The target is a DUF4406 domain-containing protein from Microbacterium plantarum. Its site combines strands that offer backbone hydrogen bonds, hydrophobic side chains from those strands and the neighboring helices, and a partly charged surface toward the C-terminus.

Target sequence: MRRNLDRLEEAAWPLFEAGHIPMIGEWVALPVLASAGALGPTDPLAEKVMYPVAHRLLQRCDAVLRLPGESRGADQDVAIARERGIPVYTALRDVPGVA

Starting design, a 73-residue minibinder: GVVFINQPPVSEEEARRMAERVIEKLREALRRGKISEEEFERAVRELRSGDISPRERMAYVADALDLLERASR

Co-folded model of the target and the binder:
Amino acid sequence: MRRNLDRLEEAAWPLFEAGHIPMIGEWVALPVLASAGALGPTDPLAEKVMYPVAHRLLQRCDAVLRLPGESRGADQDVAIARERGIPVYTALRDVPGVA
Amino acid sequence: GVVFINQPPVSEEEARRMAERVIEKLREALRRGKISEEEFERAVRELRSGDISPRERMAYVADALDLLERASR
């Protein structure tokens, strides 16, 4: 199983229960790639979809949760969130309402 | 990884309550030597800013919680 995606998805229920709507980039990007006829994650279209999906989600979200184990993509997302002046939480328990 | 979060807006009152709650935690951390006086004073100045939205105040709350997390490692 995909370890990084699994870690992100483990946060989904606690965030939802606390009254948030969690969004994970792959939940949007992978179906968009499939709709475009991409043959897999190495298709040249993948970069043309994954990057804008994250950017468009960042334009509309209220906060981000940065979990460990990510690379340059997560760091870029955090930098954009800080430029927008929105909360960047680094632990699930720090998100308001999460037990 | 990053999870993007949407929620209803936090009220001014709620944001200020959360800011004061985290200031109490920062004060405890300062007393225990976990953060410096400079870190404490900067964080309190940000958390008590007068001309910021509730969302911006919550951004400072999140930054302070991160400081406390790093200090406890």

The binder's first six residues form a strand that pairs with the target's strands, while its third helix lies along target residues R82 to D94. All structures and outcomes described here are computational predictions assessed at the interface, not measurements. Each mutant is made from the current lead, initially the starting design, and compared with it.

The first mutant combines V3I and N6W in the binder's strand, and the modelled interface improves. I3 keeps valine's contacts with target L8 and P22 and exchanges I24 for L15 and L65, while binder I5 loses L15. N6 offered only a backbone hydrogen bond to target I21. W6 retains it, lies against target M23, L57, R60 and C61, and hydrogen-bonds to the R60 backbone. Either edit could help by burying nonpolar surface, and both are carried forward.

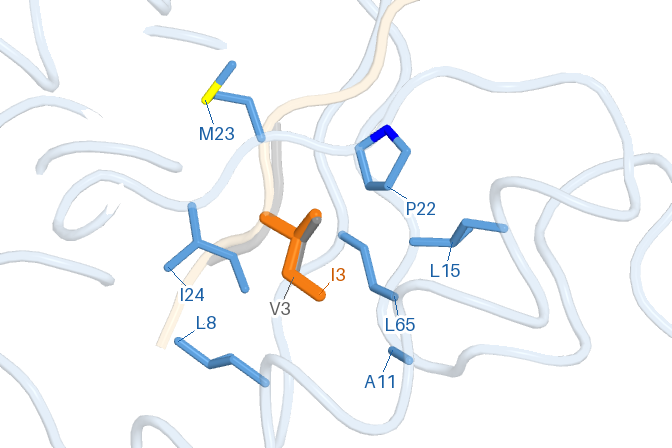
V3I near target L8, L15, P22 and L65, with the old side chain in gray, the new one in orange and target residues in blue. Throughout, dashed lines are the polar contacts of just the one model drawn; the text goes by what most predictions agree on, which may be fewer bonds.

With R55Y and A59F in the third helix, the binder is far less likely to bind, by the model. In the current lead both positions touch target I86, and A59 also touches P87. The mutant cannot be placed reliably on the target. Aromatic rings may be too bulky here, though their separate effects are unknown.

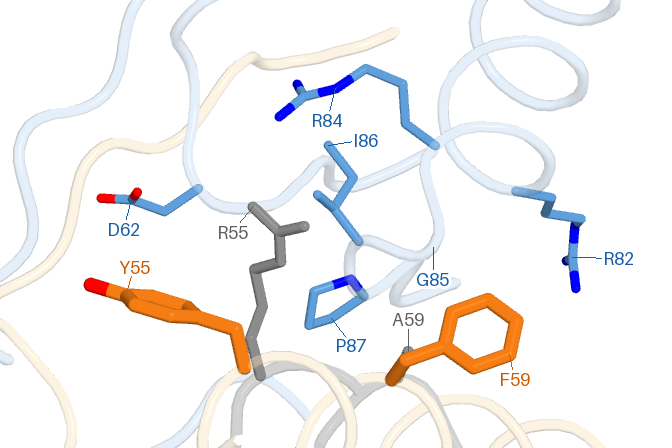
R55Y and A59F beside target D62, I86 and P87.

P8L, in the loop after the strand, makes the modelled interface deteriorate sharply. Proline only grazes target G19, and the mutant has no dependable placement, so contacts do not explain the result. Proline's restricted backbone may help orient the strand relative to the helices.

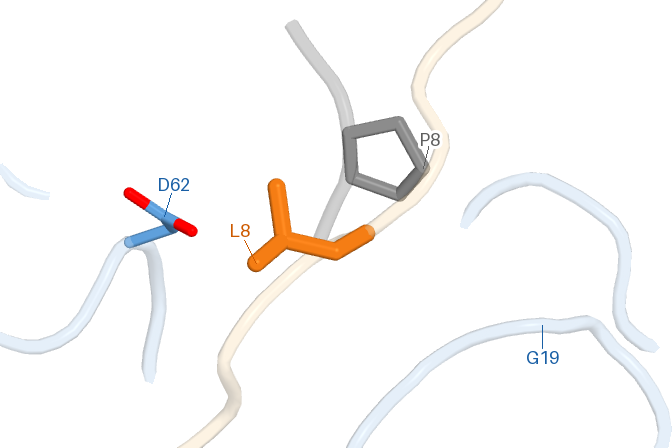
P8L with target G19 and D62.

The strand edits G1L and I5W together leave the design much less likely to bind, by the model. Before the change, G1 pairs with the backbone of target L67, while I5 pairs with target D62 and A63 and nestles against H20, A63 and V95. Afterward no convincing complex emerges, suggesting that at least one position lacks room for the larger residue.

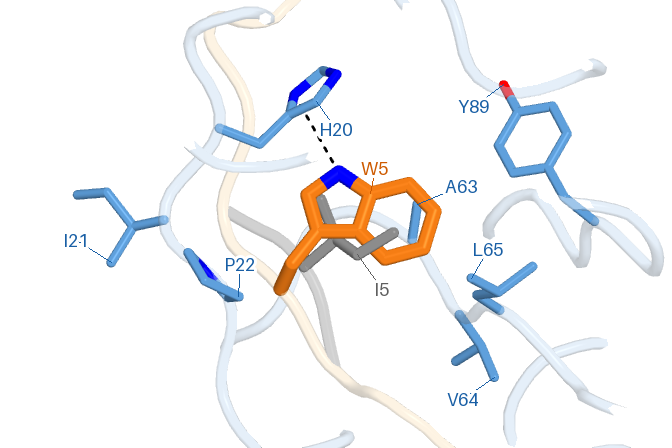
I5W among target H20, P22, A63 and Y89.

When the binder's third helix receives L65N, the modelled interface deteriorates. Asparagine touches target D94 as leucine did, but binder I5 loses contact with target V95. A nonpolar side chain here may support the surrounding packing better than an amide does.

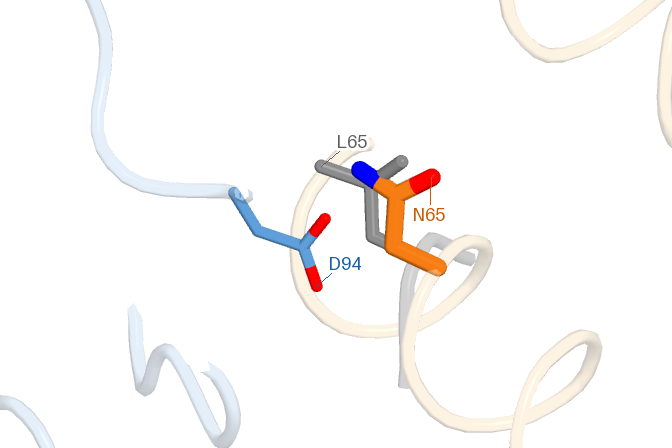
The binder edit L65N next to target D94.

I3M leaves the modelled interface essentially unchanged. Methionine keeps isoleucine's partners and also reaches target A11, A12, M23 and I24. Binder V2 and I5 gain target R66 and L15, respectively, but binder G1 loses its backbone hydrogen bond to L67. The gains and the loss may cancel, and the current lead keeps I3.

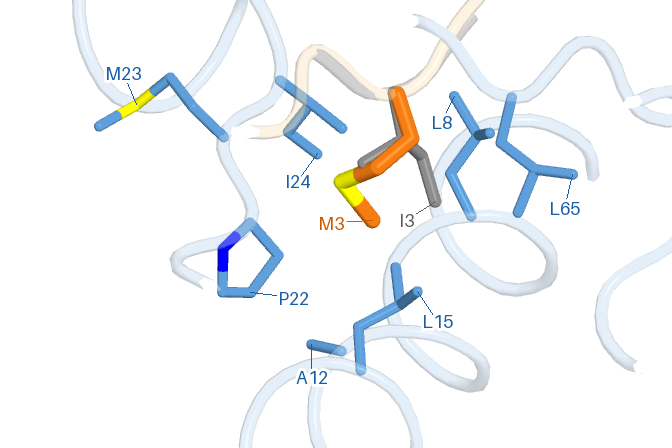
I3M amid target L8, A12, L15, P22 and I24.

A mutant carrying F4L and E69L is less likely to bind, by the model. In the strand, L4 still meets target M23, L57, L58 and C61 but no longer reaches A54. In the helix, L69 gives up glutamate's salt bridge to target R93 and only brushes T90 and R93. Either loss could matter, and new contacts from binder V2 to target R66 and binder I3 to target I24 do not compensate.

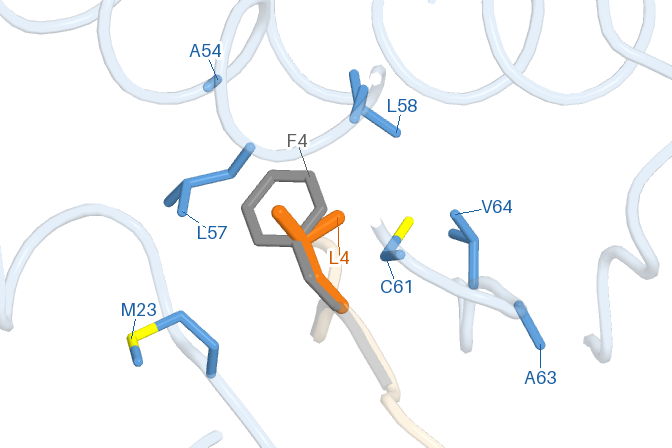
F4L with target M23, A54, L57, L58 and C61.

With F4I alone, the modelled interface deteriorates severely. Phenylalanine sits among target M23, A54, L57, L58 and C61, whereas the isoleucine mutant finds no reliable position. Hydrophobicity alone seems insufficient: a shorter side chain branched near the backbone probably cannot fill the space that the ring occupies.

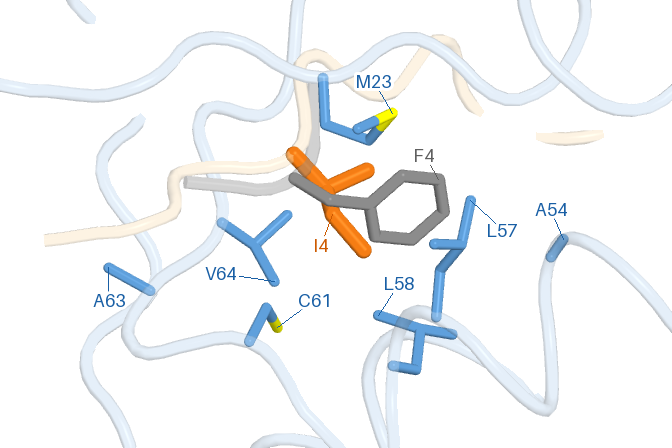
F4I with target M23, A54, L57 and L58.

M58A, in the third helix, makes the binder far less likely to bind, by the model. Neither side chain does more than skim the target, yet the surroundings rearrange. Binder R55 loses target I86, and A59 loses both I86 and P87. New contacts appear, including binder V61 against target P87 and a salt bridge from binder K25 to target D94. Methionine may therefore act indirectly, by holding the helix in position.

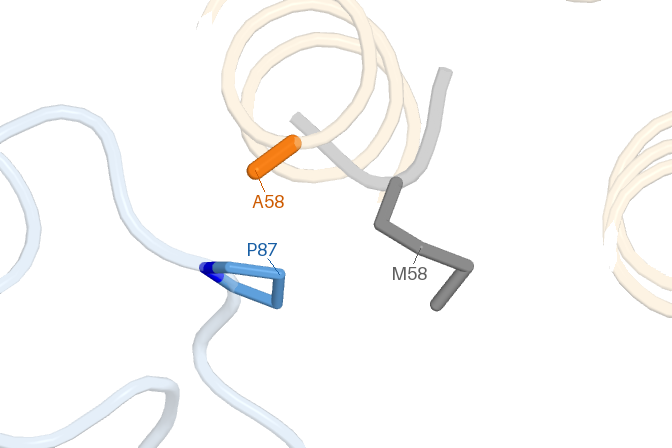
M58A near target P87, with the earlier binder superimposed on the new pose.

After the reversion I3V, the design is about as likely to bind as the current lead, by the model. Valine trades target L15 and L65 for I24, and binder I5 takes up the contact with L15. I3 stays, but the comparison is informative: this mutant differs from the start only by N6W, which points to tryptophan as the source of the earlier gain.

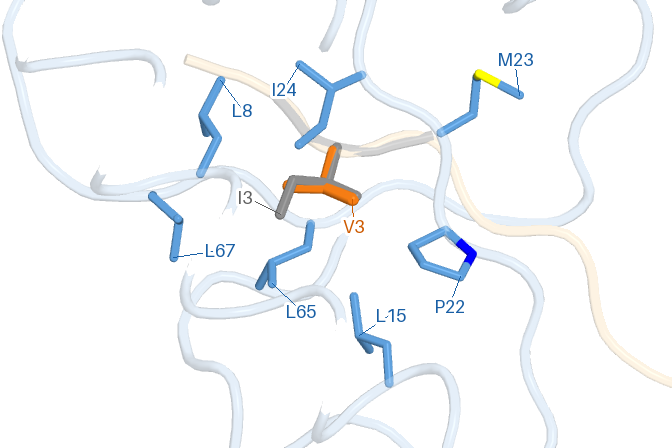
I3V beside target L8, L15, P22, I24 and L65.

The modelled interface deteriorates with Q7R, just past the strand. Like glutamine, arginine rests against target H20 and D62 and makes a backbone hydrogen bond to D62, so the contacts offer no clear explanation. It forms no salt bridge with D62, and its charge may be costly to accommodate.

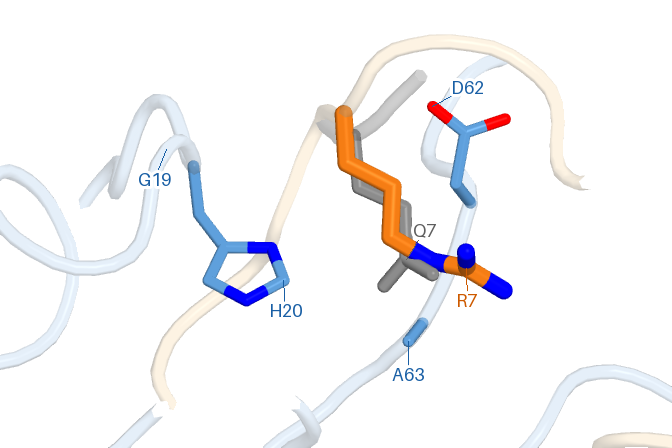
Q7R alongside target G19, H20, D62 and A63.

V2W yields a mutant that is much less likely to bind, by the model. Valine fits against target V64 and A74. With tryptophan the binder shifts, and W2 instead meets target I21, M23 and C61 and pairs with the backbone of D62 and A63, formerly the partners of binder I5. The ring apparently cannot fit in valine's place and pushes the strand out of register.

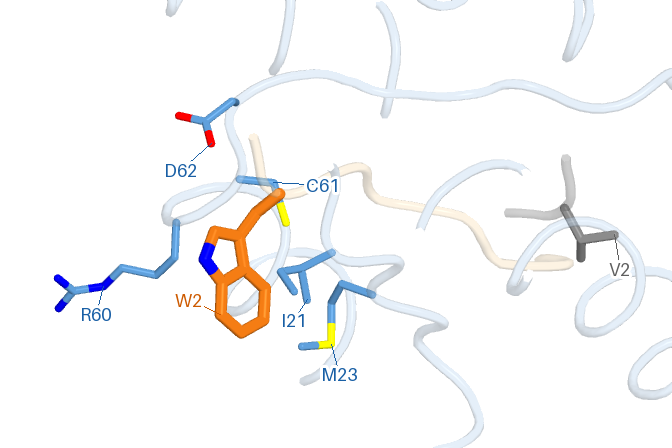
V2W near target I21, M23, C61 and D62, with the earlier binder superimposed on the new pose.

One residue along, I3W causes the modelled interface to deteriorate. Tryptophan keeps isoleucine's partners, spreads onto target E9, A11, A12, M23, I24, W27 and L67, and hydrogen-bonds to the backbone of target L8. Wider contact need not mean better fit. Since valine, isoleucine and methionine fare alike, this pocket seems tolerant up to a size that tryptophan exceeds.

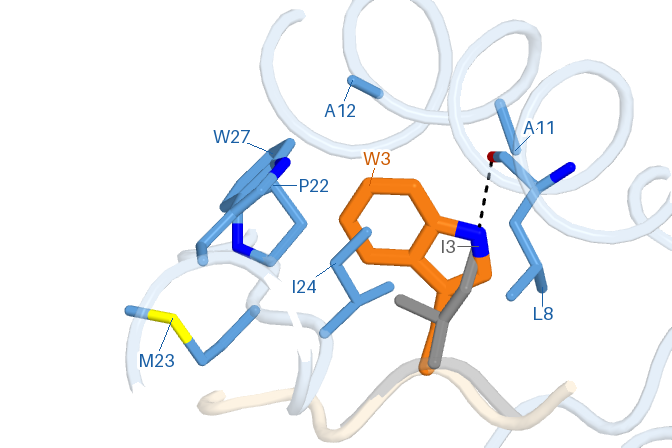
I3W among target L8, A11, A12, I24 and W27.

The charge reversal E69R makes the binder more likely to bind, by the model. Glutamate formed a salt bridge with target R93 but lay close to the negative D94. Arginine bridges to D94 instead, hydrogen-bonds to target T90 and leans on A91. These interactions appear to outweigh its proximity to the positive R93 and the loss of binder A59's contact with target I86. E69R joins the current lead.

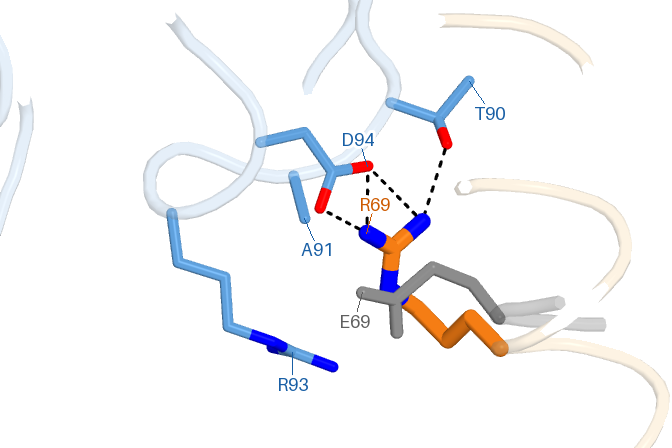
E69R with target T90, A91, R93 and D94.

On this new background, the binder edit L65A makes the modelled interface deteriorate. Alanine still touches target D94, so no lost partner accounts for the result. Taken with L65N, it suggests that leucine's nonpolar bulk is useful here.

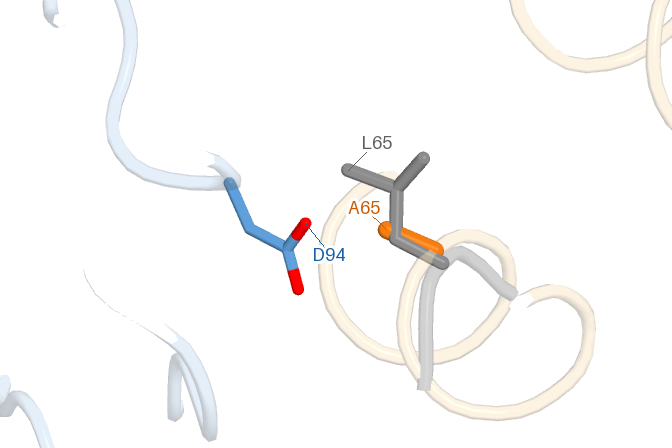
The binder edit L65A next to target D94.

A62L, one helical turn earlier, leaves the design far less likely to bind, by the model. Alanine's methyl group rests on target Y89, and with leucine no trustworthy complex is predicted. The helix probably approaches the target too closely to admit a larger group.

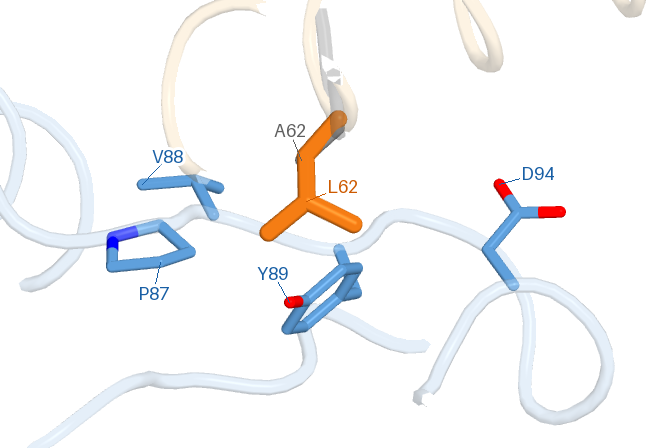
A62L near target P87, V88, Y89 and D94, with the mutant overlaid on the earlier design's pose.

With A62K, the modelled interface also deteriorates greatly. Alanine's contact with target Y89 again gives way to an uncertain placement of the binder. That a flexible, charged residue fares like a branched, nonpolar one points to size as the shared problem.

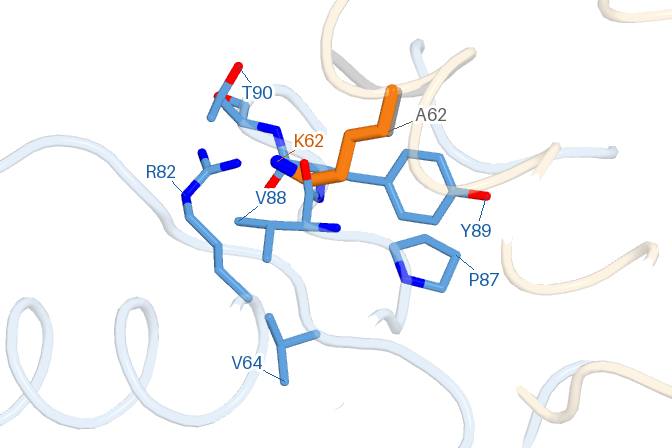
A62K near target R82, P87, Y89 and T90, with the mutant overlaid on the earlier design's pose.

Combining M18R in the first helix with R55N in the third gives a mutant less likely to bind, by the model. R18 keeps methionine's contact with target P96. N55 moves from target I86 to P87 and hydrogen-bonds to the D62 backbone, while binder A59 regains I86. The cost might come from a charge beside the nonpolar P96 or from shortening residue 55, but the two cannot be separated.

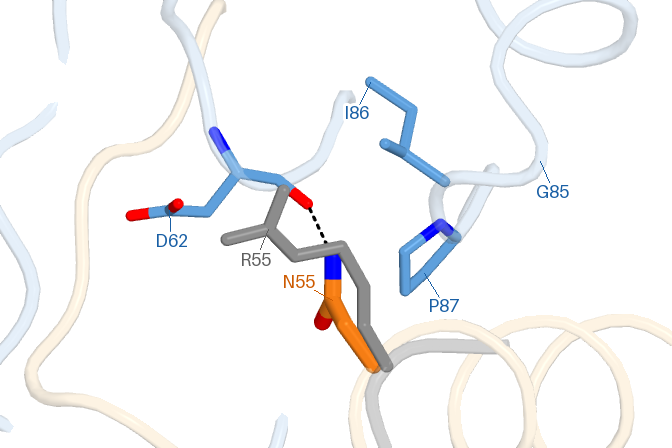
R55N beside target D62, G85, I86 and P87.

With Q7M, the modelled interface improves. Methionine preserves glutamine's contacts with target H20 and D62, including the backbone hydrogen bond, and adds A63, while binder I5 regains target L15. A flexible nonpolar chain seems to settle here better than glutamine's amide or arginine's charge. The edit is kept.

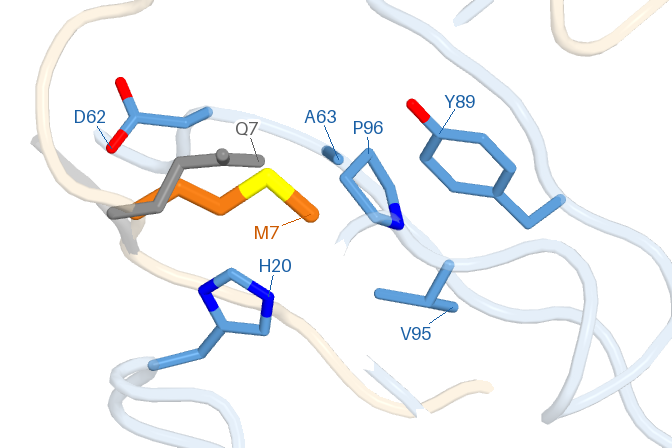
Q7M among target H20, D62, A63, Y89 and V95.

The best design overall carries V3I, N6W, Q7M and E69R. Its interface is confidently predicted, and it is far more likely to bind than the starting design, by the model.

Final sequence: GVIFIWMPPVSEEEARRMAERVIEKLREALRRGKISEEEFERAVRELRSGDISPRERMAYVADALDLLRRASR

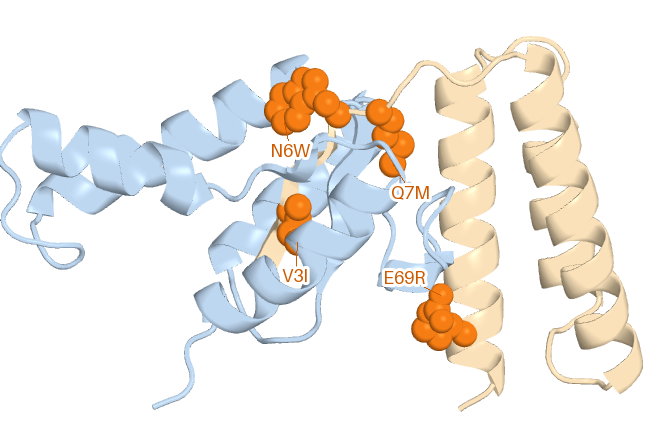
The whole final complex, with the target in pale blue, the binder in pale orange and side chains that differ from the start as orange spheres.

Against this target, the predictions favor a binder strand that keeps its backbone pairing and presents nonpolar side chains of suitable shape. That means a compact valine at position 2, valine, isoleucine or methionine at 3, phenylalanine at 4 reaching target A54, and tryptophan at 6 against target M23, L57, R60 and C61. Binder G1 and I5 contribute backbone hydrogen bonds, and methionine is preferred at 7. Along the third helix, the predictions favor a small alanine at 62 against target Y89, methionine at 58 and leucine at 65 as likely supports, and arginine at 69 to pair with target D94. Binder D63 and D66 supply polar contacts to target R82 and T90, although neither is varied.

The predictions disfavor tryptophan at binder positions 2 and 3, isoleucine at 4, arginine at 7, leucine in place of P8, larger residues at 62, and trimming the side chains at 58 or 65. Enlarging positions 1 and 5 together, or placing aromatic rings at both 55 and 59, is also unfavorable. Added bulk appears to help only where the target has room for it without displacing the strand or the helix.